The target is a formyltransferase family protein; the sequence shown may be a single domain of it.

Target sequence: MPACDVILTAHAHVYINEEVRAKAIHGALGYHPSLLPRHRGRDAVHWAIHMREPVTGGSVYWLDDGADTGPVLAQAWCHVRPDDTPQSLWRRELAPMGLKLFSQALVKLDAGIDCKGHAQDPTLATWEPGVSTKLLAG

Starting binder, the first baseline: MEDWIKKLSKENDAPVFVGDDDGNIYYFDKDGKKKPFDEFPDDEEDEELLKVVKTLMEEFNTDKPVPYGLPFNPDKEGKPFIIVLVKQ

In silico complex, binder last:
Amino acid sequence: MPACDVILTAHAHVYINEEVRAKAIHGALGYHPSLLPRHRGRDAVHWAIHMREPVTGGSVYWLDDGADTGPVLAQAWCHVRPDDTPQSLWRRELAPMGLKLFSQALVKLDAGIDCKGHAQDPTLATWEPGVSTKLLAG
Amino acid sequence: MEDWIKKLSKENDAPVFVGDDDGNIYYFDKDGKKKPFDEFPDDEEDEELLKVVKTLMEEFNTDKPVPYGLPFNPDKEGKPFIIVLVKQ
Repeated sequence: MPACDVILTAHAHVYINEEVRAKAIHGALGYHPSLLPRHRGRDAVHWAIHMREPVTGGSVYWLDDGADTGPVLAQAWCHVRPDDTPQSLWRRELAPMGLKLFSQALVKLDAGIDCKGHAQDPTLATWEPGVSTKLLAG
Repeated sequence: MEDWIKKLSKENDAPVFVGDDDGNIYYFDKDGKKKPFDEFPDDEEDEELLKVVKTLMEEFNTDKPVPYGLPFNPDKEGKPFIIVLVKQ
């Protein structure tokens, strides 16, 4: 029997299995700072900058058994400036975006409209390895 | 009821914040101990987390606009947090 309405997770690797997700009427939402399915996994902000992408964004999505694979419920994009660092892009765009997207997701849940989200297309998915500090200095 | 929340905080070595239907906010620390929201440690990293938690709890429990643009320290990126929202 559900014990809460929704679980929200953000910004960090969090172990949420099906047993825990089932405790929430709606399930568990995460925020990932990329335009999922692009840049699944760790350090997505770094990888958008490293690859010199002119546009990135953030995604609020339903957790499932995969890493950043569940249906996307809310998403927005932003410009990456040529002089952005991961820190400046996060502070200026992606952190505030996460709060806005969670708010949009909660409005959808409260209204009961369009709250299943949209399945990600796995043929568009990308995954990059986590960043080691010794490998990317320079 | 609360047993699964205690387990969640211990398994993730992270606080779990709970908002209830009466608008109360409390949390379980990483050892699984239930504490009032006001007792959460007040340092720069935790202050940003507390703003996020409070903003989301207010958004979930009201239809009022919530202020946007919370400051965040990117040098300490990735501190895990888990929010359990309980609407009765």

Every structure and every outcome below is computed: a model's judgement of the predicted interface decides whether a variant counts as better or worse, and no assay has tested any of them.

### Variant 1: E59->R

This mutation swaps a negative side chain for a longer, positive one in the loop just after the binder's second helix. In the baseline, E59 rests against the target's S103.

Basically, E59->R pushes predicted binding nowhere: the variant comes out about level, and the starting design stays the baseline. R59 still rests against S103. Elsewhere the binder's N12 loses its hydrogen bond to the backbone of the target's Y15, and E77 now sits near the target's D43, a like charge. S103 is polar but uncharged, which probably lets it accept either sign of charge.

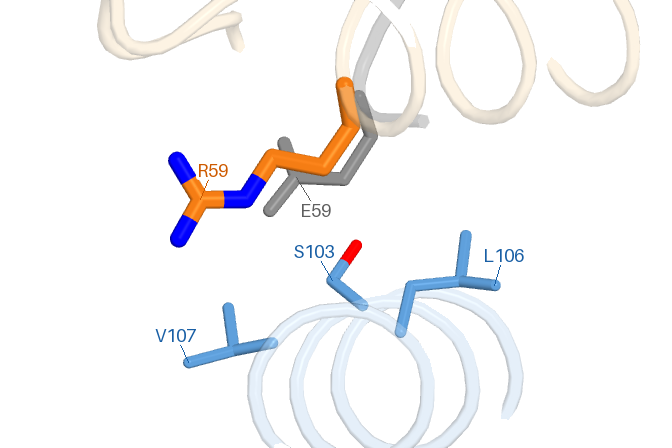
Close-up of E59->R, with the old side chain in gray, the new one in orange and the target's S103, L106 and V107 in blue. Here and below, any dashes link polar atoms that lie close in one sampled model; the discussion ignores those that don't recur across predictions.

### Variant 2: L8->F with F72->Y

Two mutations arrive together. L8, on the binder's first helix, sits against the target's V20. F72, in the long loop before the last strand, lies against the target's W90. The first mutation enlarges a greasy side chain; the second adds a hydroxyl to an aromatic ring.

Our model suggests that the pair severely hinders recognition of the target, so the baseline is unchanged. The prediction settles on no reliable binding pose, which leaves no new contacts to read. A bulkier ring at 8 or a more polar one at 72 may be poorly tolerated, but the pair can't say which matters.

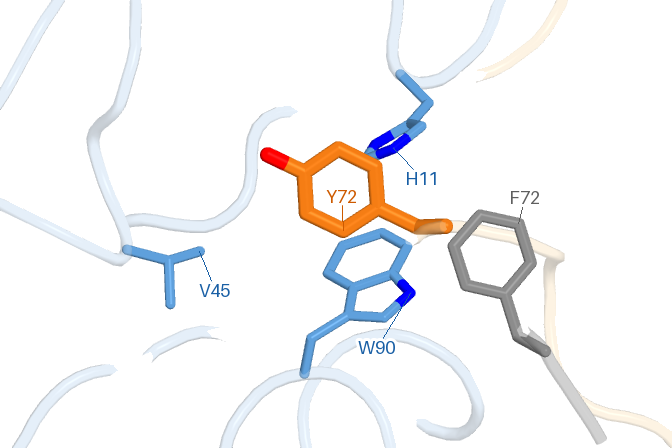
Close-up of F72->Y, laid onto the earlier design's pose, with the target's H11, V45 and W90.

### Variant 3: W4->Y with F60->L

W4 is a major helix 1 contact, covering the target's A3, C4, I7, V20 and K23. F60, in the loop after helix 2, sits against the target's D5, V6 and L106. Here W4 becomes a smaller aromatic, and F60 becomes a leucine with no ring.

It is the double variant whose predicted binding is assessed here, and that binding is far weaker than the baseline's. The baseline stays. Again there is no trustworthy pose, so the new contacts are unknown. Both mutations trim aromatic surface, a plausible cause, though their separate shares can't be told apart.

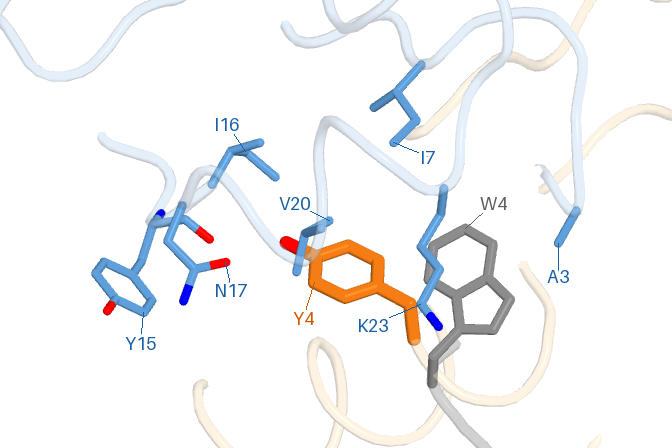
Close-up of W4->Y, laid onto the earlier design's pose, with the target's A3, I7, Y15, I16, N17, V20 and K23.

### Variant 4: V84->H

V84 sits on the binder's final strand, which runs along the target's edge, and its side chain rests against the target's C4. The mutation replaces a compact greasy residue with a larger, polar ring.

V84->H leaves the binder a much weaker one by prediction, and the baseline holds. No dependable pose comes back, so what H84 would touch is unknown. The likely problem is a polar side chain where a small hydrophobic one was buried against C4.

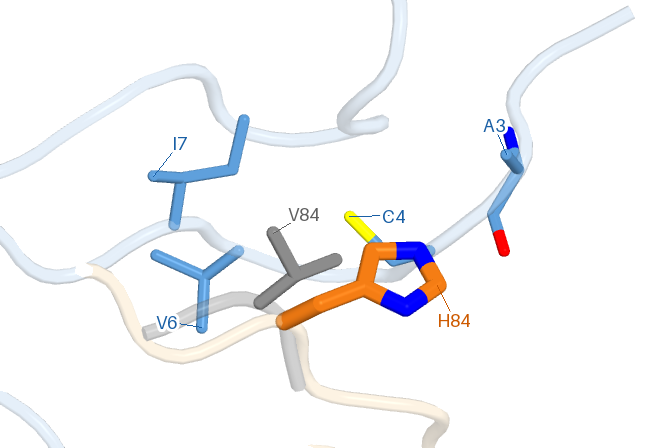
Close-up of V84->H, with the target's A3, C4, V6 and I7.

### Variant 5: N12->Y

N12 lies near the end of the binder's first helix, where its side chain hydrogen-bonds to the backbone of the target's Y15. Tyrosine keeps a polar group but puts it at the end of a much bulkier ring.

For N12->Y, the predicted effect is unfavorable for binding, and the baseline doesn't change. The model can't place this variant with confidence, so whether Y12 keeps any link to Y15 is unknown. The added bulk may fit badly in a spot that held a small amide.

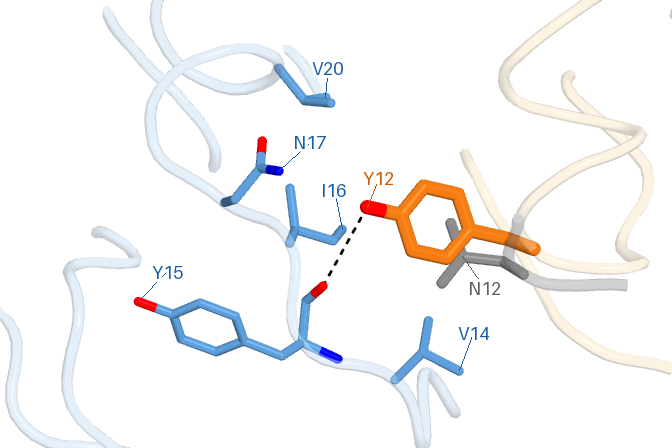
Close-up of N12->Y, with the target's V14, Y15, I16, N17 and V20.

### Variant 6: F60->Y

This returns to the loop after helix 2, where F60 sits against the target's D5, V6 and L106. The ring stays and only a hydroxyl is added.

The outcome of F60->Y for engagement of the target is a predicted improvement, and the variant becomes the new baseline. Y60 now hydrogen-bonds to the target's D5. Elsewhere, the binder's V66 settles against L99, while Y68 lets go of P96. The likely gain is that the hydroxyl gives polar, charged D5 a partner that phenylalanine could not, with the aromatic ring retained.

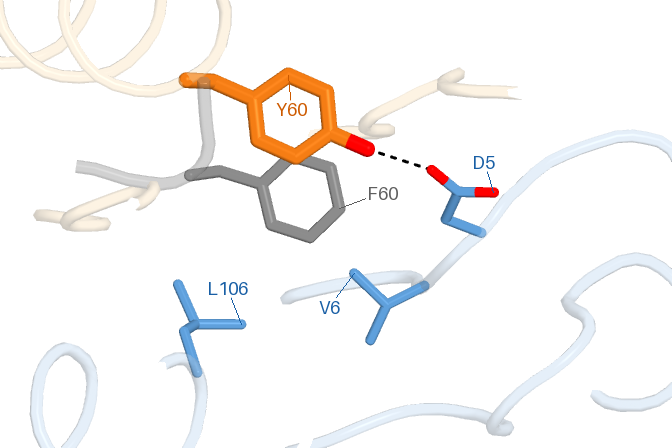
Close-up of F60->Y, with the target's D5, V6 and L106.

### Variant 7: P65->Y

P65 sits in the loop between helix 2 and the final strand, and makes no steady contact with the target. The mutation puts a large aromatic in place of a rigid proline.

Basically, P65->Y pushes predicted binding sharply downward, so the F60->Y design remains the baseline. No pose is reliable enough to show where Y65 goes. Since P65 touches nothing on the target, its value is more likely in holding the loop's shape, which tyrosine can't do as well.

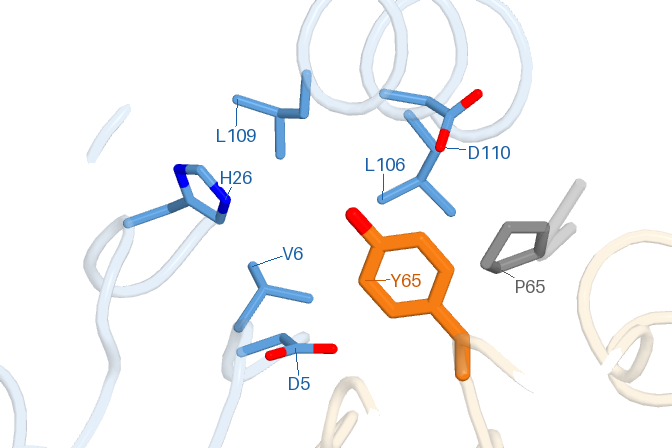
Close-up of P65->Y, laid onto the earlier design's pose, with the target's D5, V6, H26, L106, L109 and D110.

### Variant 8: P71->S

P71 lies further along the same loop, only grazing the target's H11. Serine is smaller, polar and more flexible.

Our model suggests that P71->S hinders recognition of the target, and the baseline stands. The whole pose shifts: the backbone at S71 now hydrogen-bonds to the target's D110, and the binder's Y68 moves against S103. In exchange, W4 loses V20 and V66 loses L99. Giving up proline's rigidity may have let the loop settle into a less favorable arrangement.

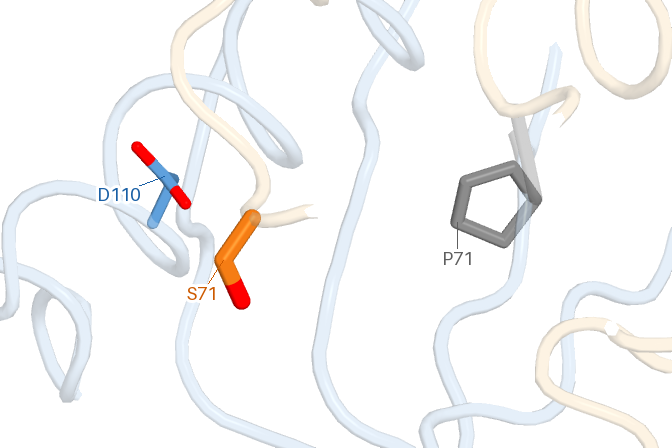
Close-up of P71->S, with the old binder laid onto the new pose, showing the target's D110.

### Variant 9: K76->E with F81->I

K76, in the loop before the final strand, has no steady contact, and the mutation reverses its charge. F81 begins that strand, where its backbone pairs with the target's A10 and its side chain covers the same residue. Isoleucine is smaller and branched, a shape that suits strands.

It is this double variant whose predicted binding is assessed, and that binding is far stronger than the baseline's. It becomes the new baseline. E76 now rests against the target's Q87. I81 keeps its pairing with A10 and also reaches H11. Nearby, L70 gains a backbone hydrogen bond to W90, F72 gains one to H11, and N73 lies against W90. V66 loses L99, and F72's ring leaves W90. A smaller residue at 81 may let the strand and loop sit closer, but the credit can't be divided between the two mutations.

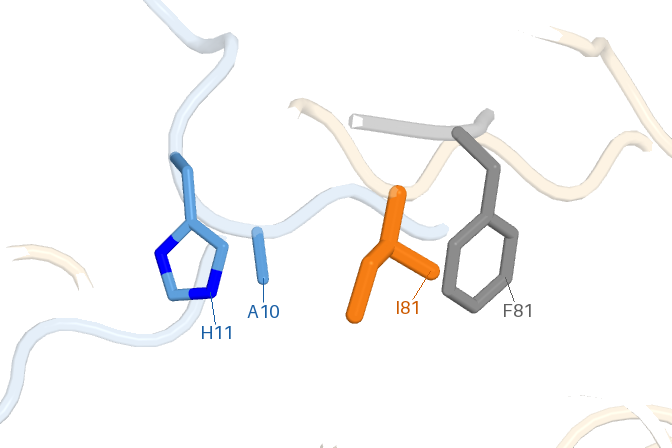
Close-up of F81->I, with the target's A10 and H11.

### Variant 10: K33->N with N73->A

K33 is on a binder strand away from the target and has no steady contact. N73, in the long loop, is busier: its side chain hydrogen-bonds to the backbone of the target's P86 and lies against W90. Alanine removes the amide.

K33->N with N73->A leaves the binder a far weaker one in the prediction, and the baseline holds. N33 still touches nothing steadily. A73 keeps only a backbone hydrogen bond to W90, and the backbone bonds from L70 to W90 and from F72 to H11 disappear. Losing the amide at 73 is a reasonable suspect, since alanine can't replace its hydrogen bond, but K33->N came along too.

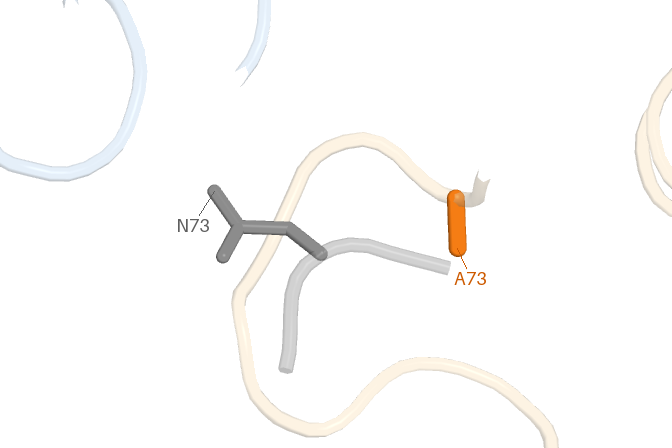
Close-up of N73->A, with the old binder laid onto the new pose and no target residue near enough to be drawn.

### Variant 11: E76->Q

E76, one of the mutations in the current baseline, rests against the target's Q87. Glutamine has nearly the same size and shape but no charge, so this is a clean test of the charge.

For E76->Q, the predicted effect is strongly unfavorable for binding, and the baseline keeps its glutamate. Q76 has no steady contact. F72 loses its backbone hydrogen bond to H11, N73 leaves W90 and P74 leaves H11, while E59 and Y60 gain hydrogen bonds to S103 and D5. With size almost constant, the missing negative charge is the likeliest cause, though the contacts don't show what it was interacting with.

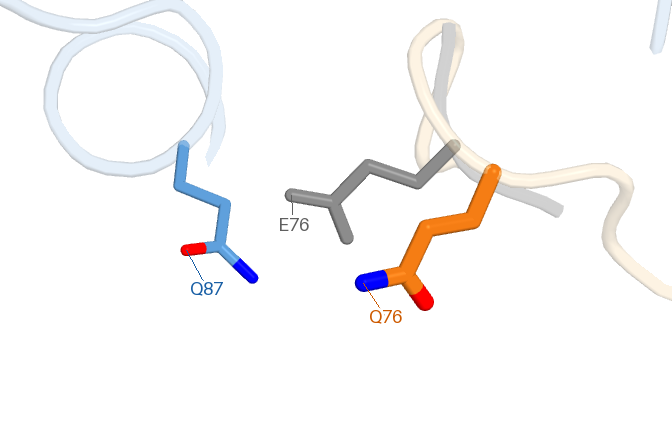
Close-up of E76->Q, with the target's Q87.

### Variant 12: E45->D with V86->S

E45, on the binder's second helix, has no steady contact, and aspartate only shortens it. V86, near the end of the chain, pairs backbone to backbone with the target's D5. Serine there is smaller and polar.

The outcome of this pair for engagement of the target is, by prediction, practically no change, and the baseline stays. D45 still touches nothing steadily. S86 loses the pairing and merely skims A3, C4 and D5, while the neighboring K87 picks up a backbone hydrogen bond to D5. L70 loses its own to W90. The contacts alone don't explain why this balances out.

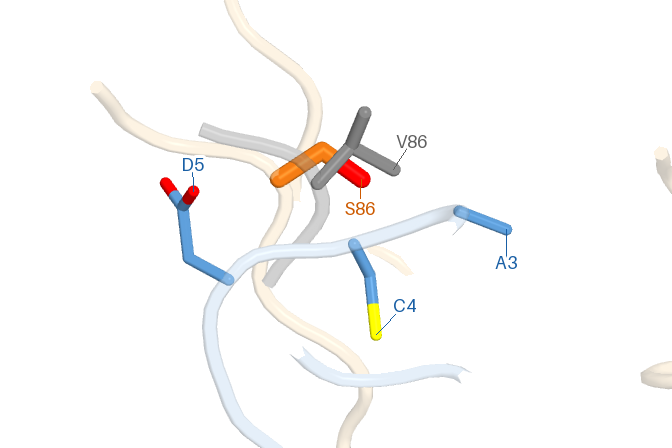
Close-up of V86->S, with the target's A3, C4 and D5.

### Variant 13: P65->Y with D75->E

The proline at 65 is tested again, now beside a mutation at D75. D75's side chain hydrogen-bonds to the backbone of the target's D43, V45 and H46, despite the like charge of D43 nearby. Glutamate keeps the charge but is longer.

Basically, the pair pushes predicted binding steeply downward, and the baseline is unchanged. The pose shifts. Y65 lands on S103, E75 loses its hydrogen bonds and only skims P86 and Q87, and L70 loses its backbone bonds to W90 and A95. The extra length may not fit D75's snug site, but P65->Y could account for the loss as well.

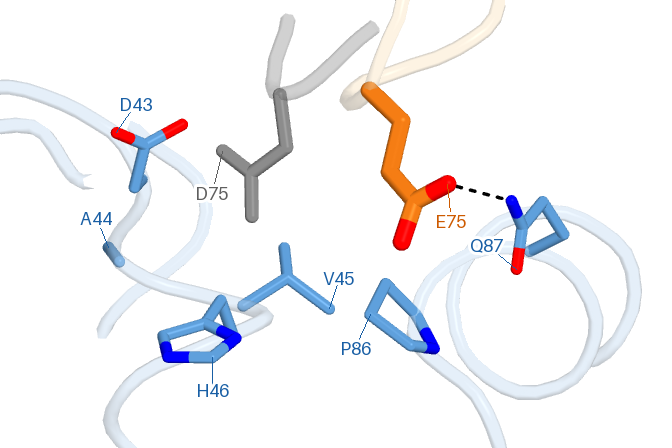
Close-up of D75->E, with the target's D43, A44, V45, H46, P86 and Q87.

### Variant 14: N73->A

Here N73->A stands alone. As before, the baseline asparagine hydrogen-bonds through its side chain to the backbone of P86 and lies against W90.

Our model suggests that N73->A severely hinders recognition of the target, so the baseline stays. A73 has only a faint contact with W90. F72 swaps its backbone hydrogen bond from H11 to W90, P74 leaves H11 and Y68 leaves L99. With no second mutation to blame, the lost amide is the likely cause: alanine is too small and nonpolar to do its job.

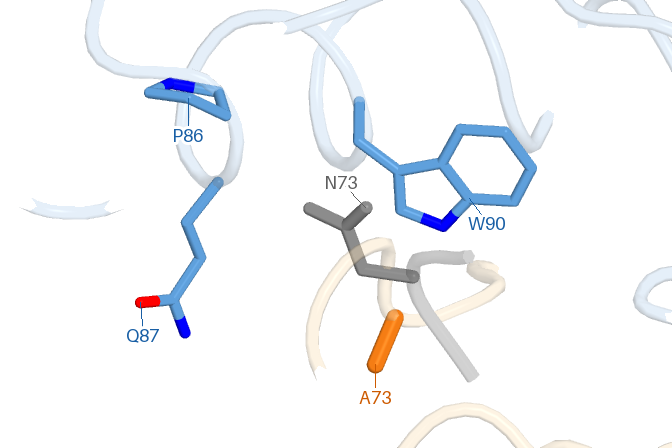
Close-up of N73->A, with the target's P86, Q87 and W90.

### Variant 15: P65->Y with N73->A

This variant combines two mutations already seen: the loop proline with no steady contact, and the asparagine that holds P86 and W90.

It is the combined variant whose predicted binding is assessed here, and that binding is far weaker than the baseline's, which remains. No reliable pose emerges, so no new contacts can be described. Loss of the rigid proline and loss of the amide could both contribute.

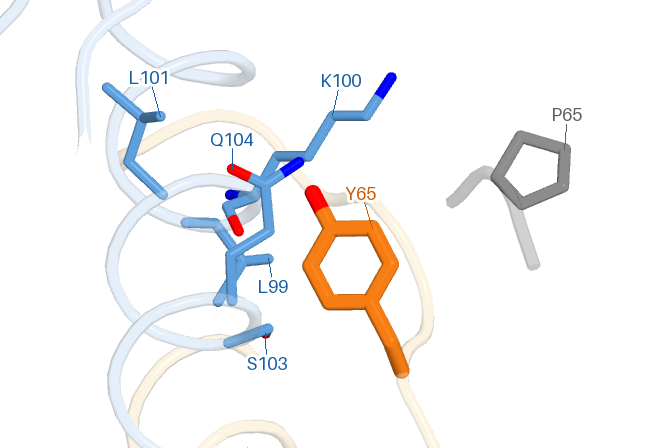
Close-up of P65->Y, laid onto the earlier design's pose, with the target's L99, K100, L101, S103 and Q104.

### Variant 16: G69->Y with I81->G

G69, in the long loop, brushes the target's A95, P96 and L99. I81 opens the final strand, pairing with A10 and covering A10 and H11. One mutation adds a large ring; the other strips a side chain away.

G69->Y with I81->G leaves the binder a far weaker one by prediction, and the baseline holds. Y69 sits against P96, but G81 loses its pairing and only grazes A10 and H11. W4 also loses C4 and I7. Glycine offers no greasy surface and is flexible in a strand, a likely handicap, though Y69 may share the blame.

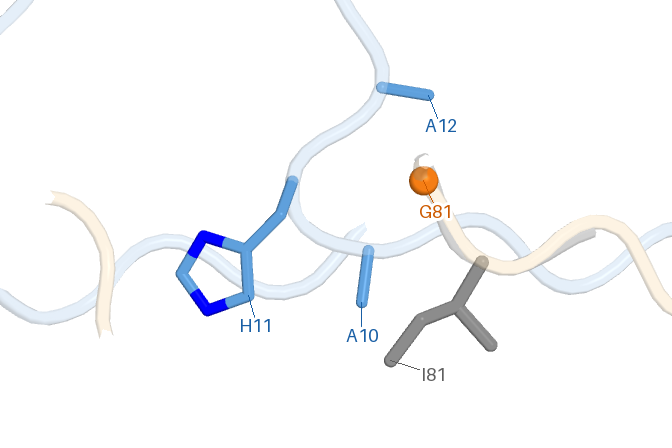
Close-up of I81->G, with the target's A10, H11 and A12.

### Variant 17: V86->S

V86->S now appears without E45->D. The baseline valine pairs backbone to backbone with the target's D5.

For V86->S, the predicted effect is strongly unfavorable for binding, and the baseline stays. S86 again loses the pairing and skims A3, C4 and D5, and K87 again gains a backbone hydrogen bond to D5. D75 loses its bond to V45. The local contacts look much as they did beside E45->D, so they don't explain why the outcomes differ so much.

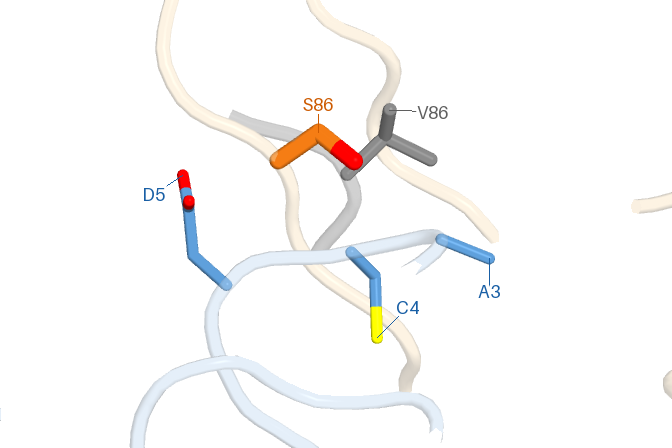
Close-up of V86->S on its own, with the target's A3, C4 and D5.

### Variant 18: N12->Y with K87->W

In this baseline N12 rests against the target's Y15, and K87, near the chain's end, only just reaches D5. Both become large aromatics.

The outcome of this pair for engagement of the target is a large predicted loss, and the baseline stays. Yet the new residues are well occupied: Y12 covers V14 and I16 and hydrogen-bonds to the backbone of Y15, while W87 covers D5 and L109 and has a backbone hydrogen bond to D5. L8 loses I16, and V86 loses its pairing with D5. The added bulk may disturb these neighbors, but the contacts don't settle it.

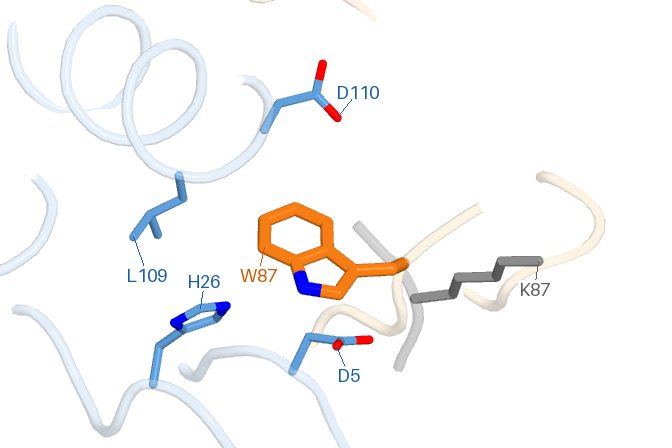
Close-up of K87->W, with the target's D5, H26, L109 and D110.

### Variant 19: P65->Y

The proline is tested alone on the current baseline. It still has no steady contact with the target.

Basically, P65->Y pushes predicted binding far downward, and the baseline is kept. Y65 makes no steady contact either, but V52 and Y68 both leave L99, and L70 loses its backbone hydrogen bond to W90. Damage away from the mutated residue fits the idea that proline's rigidity supports the loop.

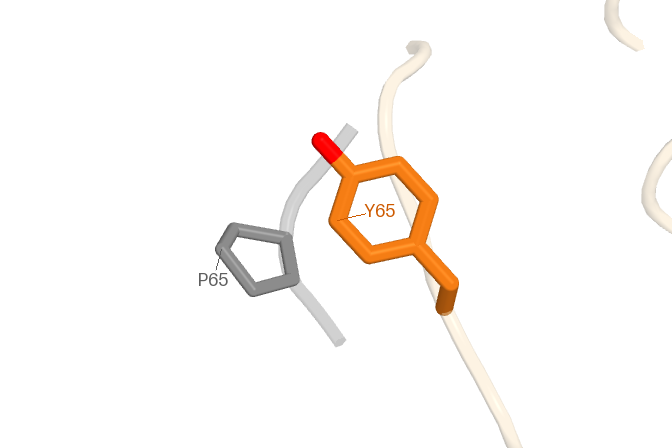
Close-up of P65->Y, with the old binder laid onto the new pose and no target residue near enough to be drawn.

### The best design

The best design is the starting binder with F60->Y, K76->E and F81->I, and it is predicted to be far better than the start.

Final binder: MEDWIKKLSKENDAPVFVGDDDGNIYYFDKDGKKKPFDEFPDDEEDEELLKVVKTLMEEYNTDKPVPYGLPFNPDEEGKPIIIVLVKQ

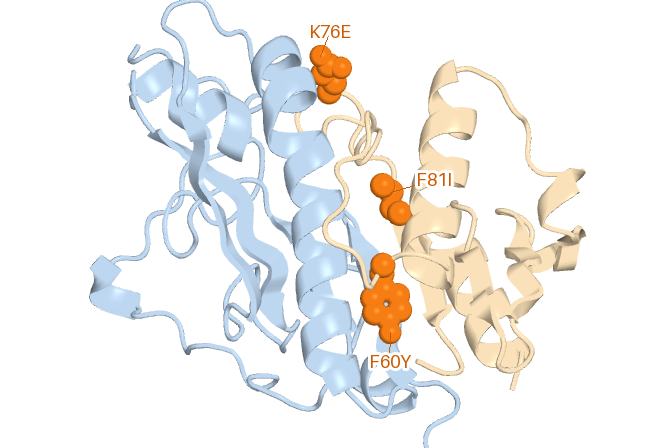
The whole final complex, with the target in pale blue, the binder in pale orange and the side chains that differ from the start as orange spheres.

### What this target wants from a binder

The predictions favor a greasy helical face with a large aromatic at its start. W4 covers the target's A3, C4, I7, V20 and K23, while L8 and L56 fill neighboring hydrophobic ground. Shrinking W4 or enlarging L8 was tried only alongside other mutations, so caution there is sensible but unproven. At 12, a small amide is favored over tyrosine.

At 60, the predictions favor tyrosine, an aromatic ring with a hydroxyl, over phenylalanine. Position 59 seems to tolerate either charge.

The long loop needs precise polar groups and a firm shape. Keep N73, whose amide holds the backbone of P86, and keep a negative charge at 76. D75 is well placed against D43, V45 and H46, though its replacement was never isolated. Keep the prolines at 65 and 71; P65 matters in the predictions even though it touches nothing. L70 is worth protecting too, as it bonds through its backbone to W90 and A95.

The final strand should pair with the target's D5, L8 and A10, using compact greasy side chains. Isoleucine at 81 belongs to the best design, though its share of the gain is unknown. Avoid histidine at 84, and be wary of serine at 86, which does badly alone but breaks even beside E45->D.

Above all, the predictions warn against judging a mutation by its own new contacts: large aromatics at 12 and 87 find plenty to touch, and the design still gets worse.